# A strand edge and a polar loop: nanobody recognition of a 6-phosphogluconolactonase

The exposed edge of a β-strand poses a particular chemical problem. Its backbone offers hydrogen bonds to almost any extended peptide, so a binder must draw its specificity from the side chains around it. On chloroplastic 6-phosphogluconolactonase 3 from Pentapetalae, those surroundings mixed charged and hydrophobic groups, with a helix and a polar loop close by. The binder studied here was a nanobody. All structures and outcomes described were computed, and none was measured.

Target sequence: MLVGMGPDGHIASLFPGHPLLKENQKWVAHITDSPKPPPERITFTFPVINSSAYIALVVCGAGKASVVQAALGTNRNSEVFPVQMVSPEGELRWFLDKDAASKL

Starting nanobody: QVKLQESGGGLVQPGESLTLSCAVSVRISSLYDAGWYRQAPGKQREMVASINSNGRIGYLDSVKGRFTVSRDNTKNTVKLQMNSLKPEDTAIYYCNALIRGGYSIVTYWGQGTQVTVSS

Here is the predicted structure of the unmutated complex.
């Protein structure tokens, strides 16, 4: 599975603080209050995302650097951002450009 | 494939010490970062200690001064010395390693080792 990340650490349409982060039965869910346009979206949930054998996260730009540091840095925080809840059955690989990795 | 194998968990009394070891299947000097997480029942997994390739170390605030992370290049292991153990330290402890390959970082986890501090 190939997945991007927002500057707030969201993946797919699973945003920080949103109740869908806790969805444990549905594989695909409807969101009507997305903080980014458009407000109505369809998203995979963590049960589906984490059932993948391999996940590649593609993360580019300096606007991502703080979340990348929180997820991969020396003082990594407890799982606060949605991207930190990604846990495939096999390998999780991050592909970073120089700017996204600037705080590592 | 990188493999991580934890050992040294067990049941101890409050105030006692344990040493966790994580055997790494690649040269430990090739790791971008290595460390320890823990997860208690019903809680989120939290970072306990980390050490990067430059020797920078980070600790969870609640374990600072009690826990020490280190690398043993001779035995090719990452160690966690846990002193002054408390019941709230009871958890499954996981070894974690990051490998940087050019423009990528890959994360690896061990199977976990149970640490129980009885009241």
């Amino acid at each position: 599975m190939l997945v991007g990340m927002g500057p707030d650490g969201h993946i797919a349409s699973l945003f920080p603080g949103h109740p869908l982060l806790k969805e444990n039965q549905k594989w695909v869910a409807h969101i009507t209050d997305s903080p980014k346009p458009p407000p109505e979206r369809i998203t995979f949930t963590f049960p589906v995302i984490n059932s993948s054998a391999y996940i590649a996260l593609v993360v580019c730009g300096a606007g991502k650097a703080s979340v990348v540091q929180a997820a991969l840095g020396t003082n990594r925080n407890s799982e606060v951002f949605p991207v930190q809840m990604v846990s495939p059955e096999g390998e999780l690989r991050w592909f970073l450009d120089k700017d996204a990795a600037s705080k590592l | 494939q990188v493999k991580l194998q934890e050992s040294g968990g067990g049941l101890v009394q409050p105030g006692e010490s344990l040493t966790l070891s994580c055997a790494v299947s690649v040269r430990i000097s090739s790791l971008y970062d290595a460390g320890w997480y823990r997860q208690a029942p019903g809680k989120q997994r939290e970072m306990v200690a980390s050490i990067n390739s430059n020797g920078r170390i980070g600790y969870l605030d609640s374990v600072k001064g009690r826990f020490t992370v280190s690398r043993d290049n001779t035995k090719n292991t990452v160690k966690l010395q846990m002193n002054s153990l408390k019941p709230e330290d009871t958890a499954i402890y996981y070894c974690n390693a990051l490998i940087r390959g050019g423009y990528s970082i890959v994360t690896y986890w061990g199977q976990g080792t149970q640490v129980t501090v009885s009241s």

Residues are numbered sequentially along each chain, without an antibody numbering scheme. Each candidate was built on the current lead, the best design at that point, and compared with it.

In the starting model, the nanobody's CDR3 ran alongside the target strand. Binder Y103, I105 and T107 made backbone hydrogen bonds with target L96, W94 and L92, respectively, while binder L98 and I105 rested against target L72 in the helix. In the loop, target R76 formed a salt bridge with binder D33, hydrogen-bonded to binder N96 and lay against the framework residue M47.

## The CDR3 strand and the CDR2 flank

The first candidate carried V106N in CDR3, and the modelled interface deteriorated. Valine had lain against target E91 and R93, whereas the asparagine variant could not be placed reliably on the target. Valine favors an extended backbone and asparagine much less so. The swap plausibly gave up that preference and some nonpolar contact without gaining enough from a neutral amide.

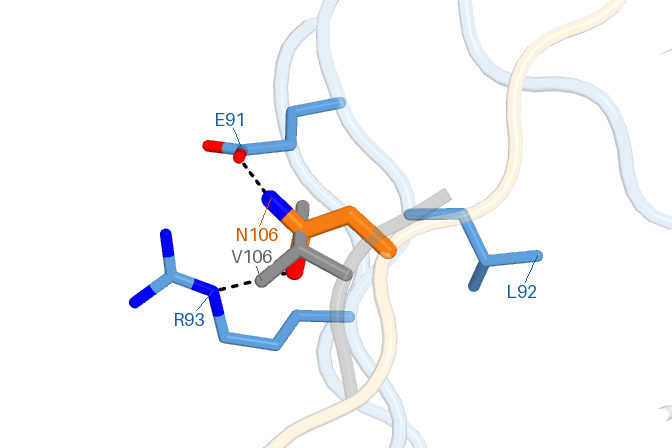
V106N is shown near target E91, L92 and R93, with the old side chain gray, the new one orange and target residues blue. Only one of the repeated predictions is pictured each time, with dashes for its possible hydrogen bonds; a bond that most other predictions lack is treated as absent in the text.

With G58P/Y108R, the modelled interface also deteriorated. Binder G58 in CDR2 had made no steady contact, and Y108 in CDR3 had leaned on target E91. An arginine might have been expected to pair with that glutamate, but no dependable pose emerged. Proline's backbone restriction or the loss of the aromatic ring could each have been responsible.

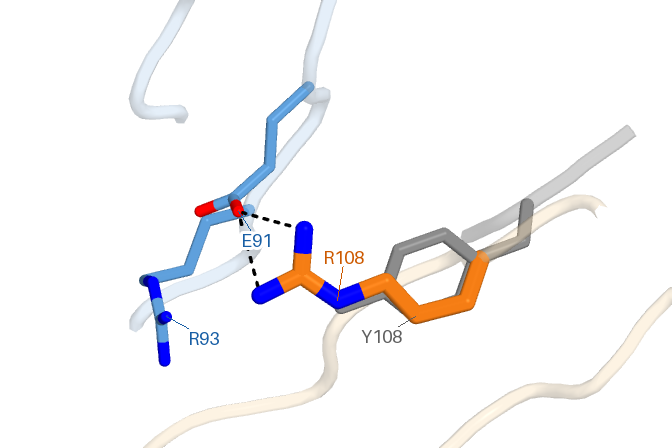
Y108R is shown with target E91 and R93.

G58I left the modelled interface about as good as before. Where glycine had offered no side chain, isoleucine reached T74 and N75 in the target loop, and binder Y103 gained packing against target L96 and D97. There was evidently room at position 58, but the added contacts brought no net advantage, and the swap was not kept.

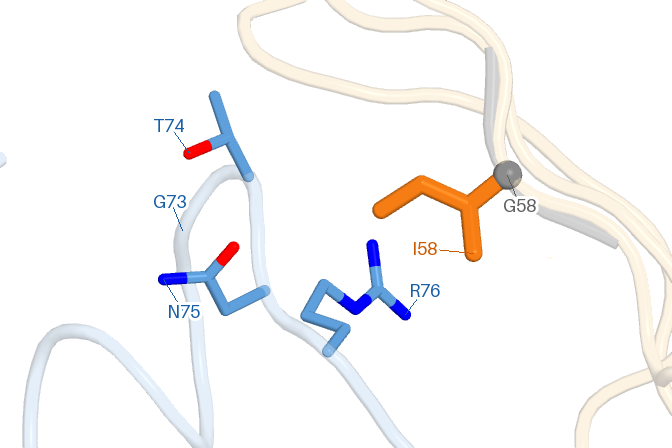
G58I is shown near target G73, T74, N75 and R76, with the old binder laid onto the new pose.

The modelled interface deteriorated under Y103F/V106S. Binder Y103 had bonded to target L96 through its backbone, which phenylalanine could in principle still do, and V106 had covered target E91 and R93. The variant had no trustworthy pose. Serine, like asparagine, is neutral, polar and a poorer strand former than valine, although the missing tyrosine hydroxyl could not be excluded as a cause.

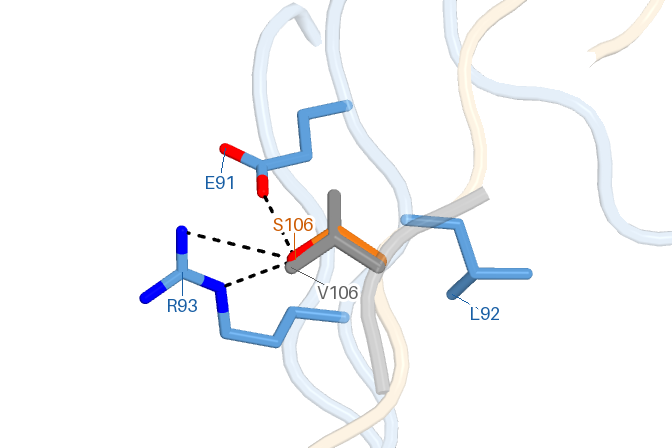
V106S is shown beside target E91, L92 and R93.

I57T/I105V made no appreciable difference to the modelled interface. Binder position 57 stayed clear of the target with either side chain. At 105, valine preserved the contact with target L72 and the backbone bond to target W94, and also packed against that tryptophan. Elsewhere, binder L98 met target R76 and binder W109 bonded to the backbone of target V86, while binder S104 lost its packing on target F95. A smaller branched hydrocarbon thus appeared tolerable in this setting, but the starting design remained the current lead.

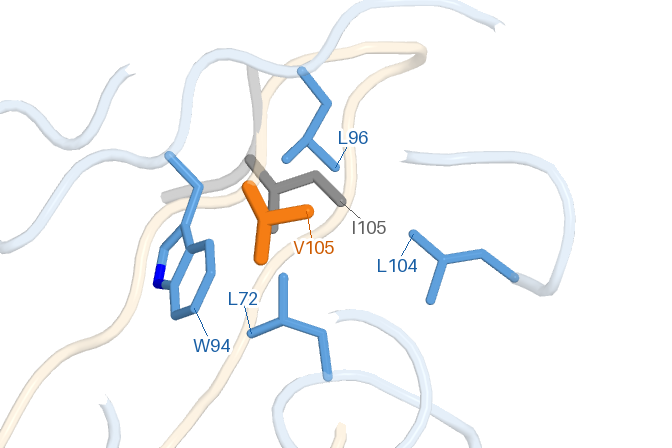
I105V is shown among target L72, W94, L96 and L104.

## Side chains along the strand pairing

T107R caused the modelled interface to deteriorate. Threonine had held a backbone hydrogen bond with target L92, and with arginine the complex no longer settled into a credible arrangement. The likely difficulty was a long, charged chain replacing a compact β-branched one near the target's leucines and its own R76.

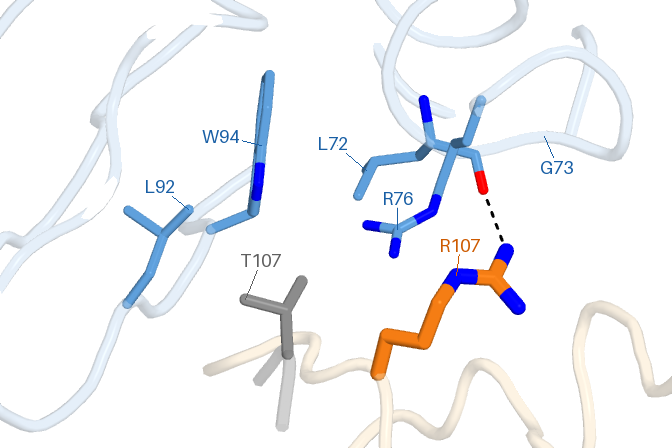
T107R is shown with target L72, G73, R76, L92 and W94.

For L98I/V106D, the result was again a deterioration of the modelled interface. Binder L98 had contacted target L72, and V106 had spanned target E91 and R93, but the variant's pose was too uncertain to read. Isoleucine moves the branch point toward the backbone, while aspartate places a negative charge near both an acid and a base. Their separate effects could not be resolved.

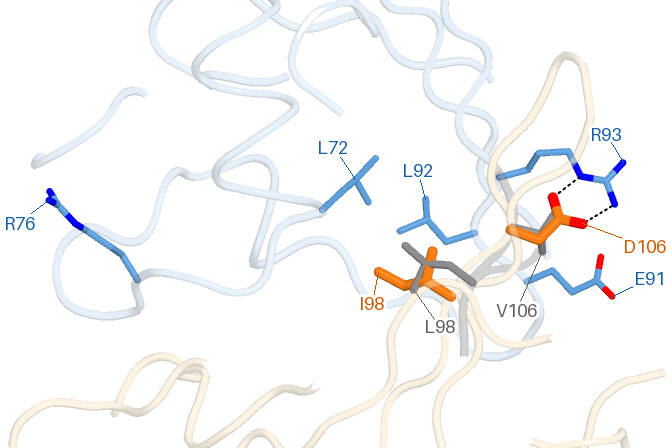
V106D and L98I are shown with target L72, R76, E91, L92 and R93.

The modelled interface held roughly level with Y103K/S104A. Lysine lost the backbone bond that tyrosine had made to target L96 and only grazed target W94 and F95. Alanine kept serine's contact with target F95 but gave up both the hydrogen bond and the packing with target R93. These losses cost surprisingly little, suggesting that neither hydrogen bond was essential. The pair was not carried forward.

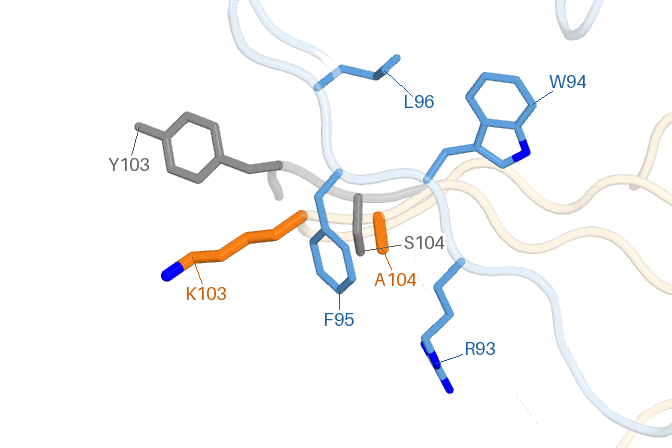
S104A and Y103K are shown along target R93, W94, F95 and L96.

Y103R alone likewise left the modelled interface essentially unchanged. Arginine made the same backbone bond to target L96 as tyrosine had. Because such a bond uses main-chain atoms, it can survive a very different side chain. The current lead kept its tyrosine.

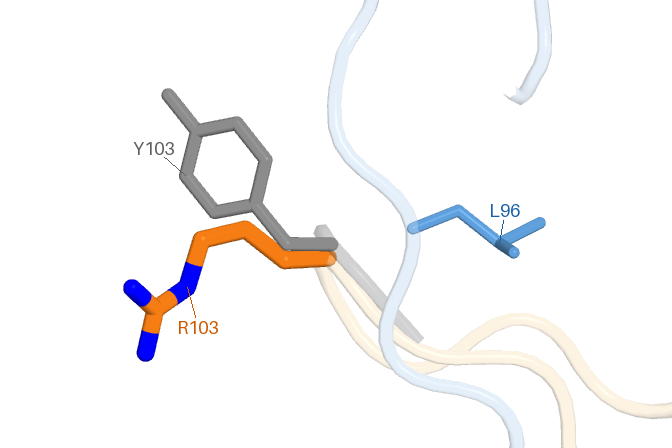
Y103R is shown next to target L96.

## CDR1, CDR2 and the target loop

Y32F/G58L was the next candidate, and its modelled interface deteriorated. Binder Y32 in CDR1 had only brushed target L104, G58 had made no steady contact, and the variant found no reliable placement. Such slight starting contacts did not explain the result. Since isoleucine had fitted at 58, bulk alone was an unlikely cause.

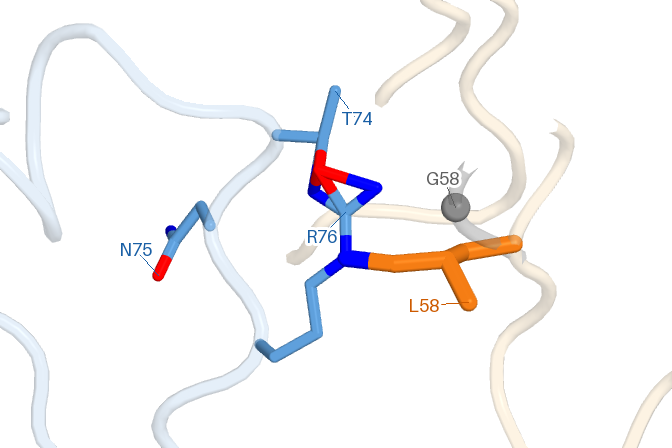
G58L is shown near target T74, N75 and R76.

D33L, also in CDR1, improved the modelled interface. The salt bridge from aspartate to target R76 disappeared, and leucine packed against target T74 instead. Binder Y108 also lost its contact with target E91. A salt bridge must repay the cost of stripping water from its charged partners, and this one may have contributed less than a nonpolar contact with the threonine. This candidate became the current lead.

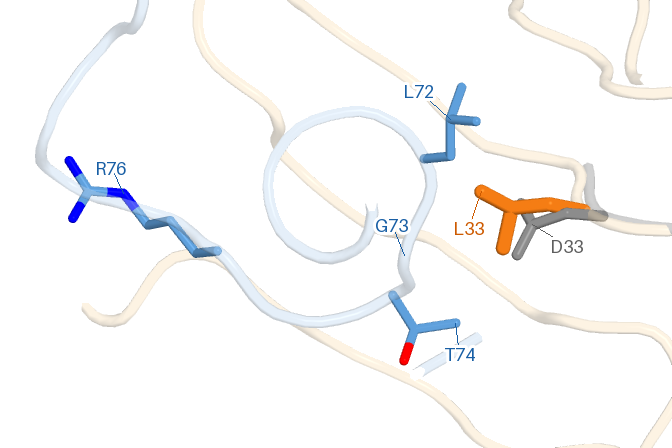
D33L is shown with target L72, G73, T74 and R76.

On that background, the modelled interface improved with G58F/S104I. Binder G58 had by then been just within reach of target T74, and phenylalanine extended across both T74 and N75. Isoleucine at 104 gave up serine's hydrogen bond to target R93 while staying against target F95. The framework joined in as well: binder Y37 packed against and hydrogen-bonded to target R76, and binder M47 formed a backbone hydrogen bond to target N77.

A flat ring may have suited the loop surface, and isoleucine may have stabilized the extended CDR3, but neither swap was tested alone. Both entered the current lead.

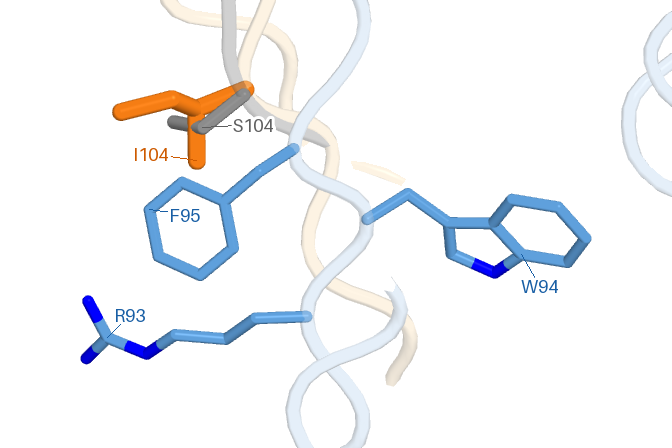
S104I is shown beside target R93, W94 and F95.

## CDR3 against the target strand and helix

V106D/T107V brought an improvement in the modelled interface, and both swaps were retained. Aspartate lost valine's contact with target E91, but stayed against target R93 and formed a salt bridge with it. Valine at 107 kept the backbone bond to target L92 and added packing against that leucine, while binder I104 gained contact with target R93.

Neighboring side chains on a strand point in opposite directions, so the pair could plausibly present charge to an arginine on one face and hydrocarbon to a leucine on the other. V106D had earlier belonged to a candidate that deteriorated, with L98I as its partner and a different lead beneath it. Either its value depended on context or its partners had decided the outcomes.

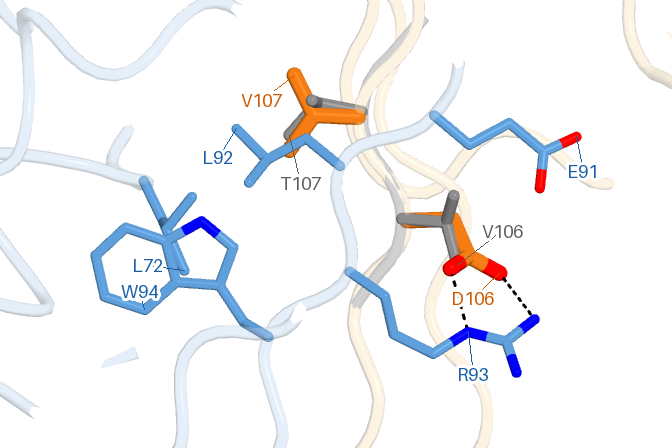
V106D and T107V are shown with target L72, E91, L92, R93 and W94.

After N96W, the modelled interface deteriorated sharply. The binder's small asparagine had hydrogen-bonded to target R76, and the tryptophan variant yielded no convincing pose. An indole lacks the amide oxygen that can accept a bond from arginine, and it probably crowded the space that R76 occupied among binder Y37, M47 and N96.

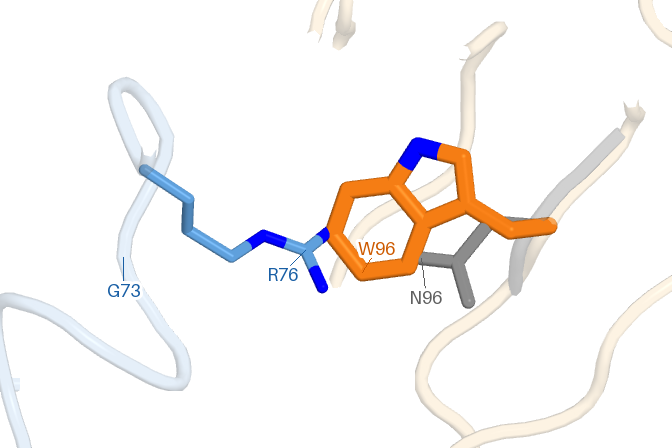
N96W is shown near target G73 and R76, with the variant laid onto the earlier design's pose.

L98I/I105V led to a deterioration in the modelled interface. Both new side chains still touched target L72, and the backbone bond from position 105 to target W94 survived. The losses lay farther away, where binder Y37 parted from target R76 and binder M47 lost its bond to target N77. Small changes of shape against the helix may have shifted the whole nanobody. L98I was the likelier suspect, since I105V had been tolerated before, but it was never isolated.

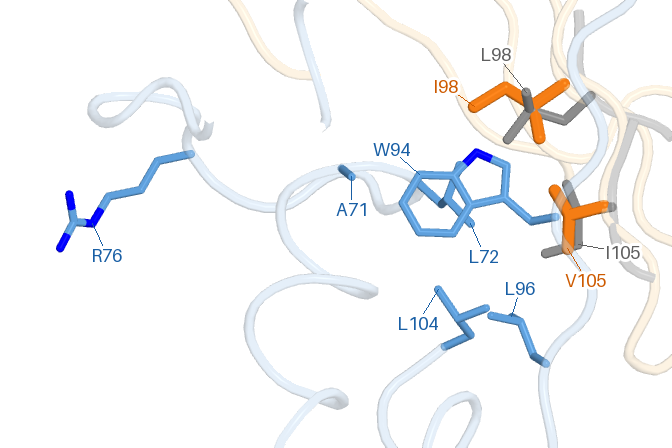
I105V and L98I are shown among target A71, L72, R76, W94, L96 and L104.

With I105P/V107I, the deterioration of the modelled interface was severe. Binder I105 and V107 had bonded to the backbone of target W94 and L92 and packed on target L72 and L92, and no pose could be trusted afterward. Proline has no amide hydrogen to donate and fits poorly within a strand, which made it a more probable cause than the modest enlargement at 107.

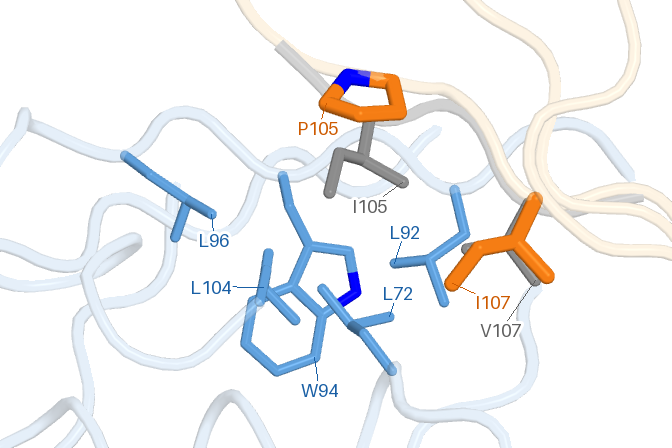
I105P and V107I are shown near target L72, L92, W94, L96 and L104, with the variant laid onto the earlier design's pose.

Y103R/I105K also made the modelled interface deteriorate greatly. In the current lead, binder Y103 had bonded to target L96 and packed along target L96, D97, K98 and A101, while I105 had engaged target L72 and W94. The variant lacked a well-defined pose. Y103R had been neutral in the starting design, so suspicion fell mainly on the lysine, which put a charge in a hydrophobic position. The tyrosine's broader packing may nevertheless have made it harder to replace.

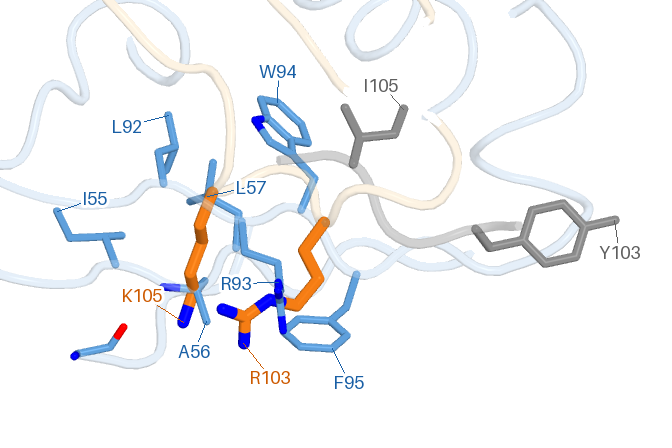
Y103R and I105K are shown near target residues including L92, R93, W94 and F95, with the variant laid onto the earlier design's pose.

## What the site asked of a binder

The best design overall carried D33L/G58F/S104I/V106D/T107V. Its modelled interface was greatly improved over the start, although the predicted arrangement was only moderately confident.

Final nanobody: QVKLQESGGGLVQPGESLTLSCAVSVRISSLYLAGWYRQAPGKQREMVASINSNGRIFYLDSVKGRFTVSRDNTKNTVKLQMNSLKPEDTAIYYCNALIRGGYIIDVYWGQGTQVTVSS

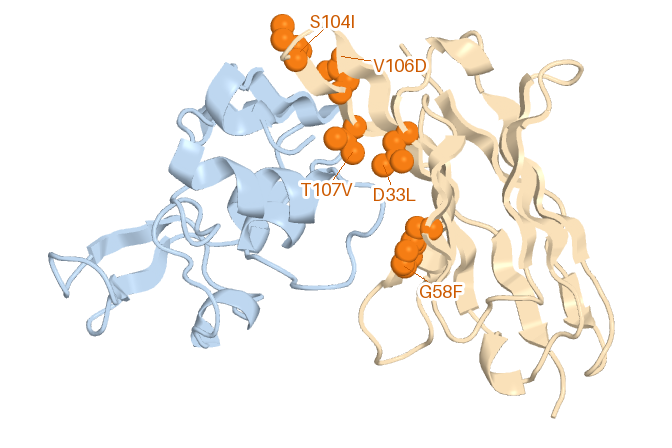
The whole final complex is shown with the target pale blue, the binder pale orange and the side chains that differ from the start as orange spheres.

The predictions favored an extended CDR3 whose positions 103, 105 and 107 paired with the backbone of target L96, W94 and L92. Compact hydrocarbons suited the face toward target L72 and L92, with leucine at binder position 98, isoleucine at 105 and valine at 107. On the other face, binder I104 covered target F95 and R93, and D106 supplied a countercharge to that arginine, although each had arrived with a partner swap. Position 103 was more permissive, at least in the starting design.

At the loop, the models favored leucine over aspartate at binder position 33, the only gain traced to a single swap. That leucine and binder F58 covered target T74, with the ring extending to target N75, while binder S50 and N52 also engaged T74. Target R76 was held by binder Y37, M47 and the small polar N96, without the original salt bridge.

The predictions argued against proline or lysine at binder position 105, arginine at 107, a bulky ring at 96 and neutral polar residues at 106, and less firmly against isoleucine at 98. They favored keeping the strand pairing intact, covering the nonpolar surfaces beside it and leaving room for target R76.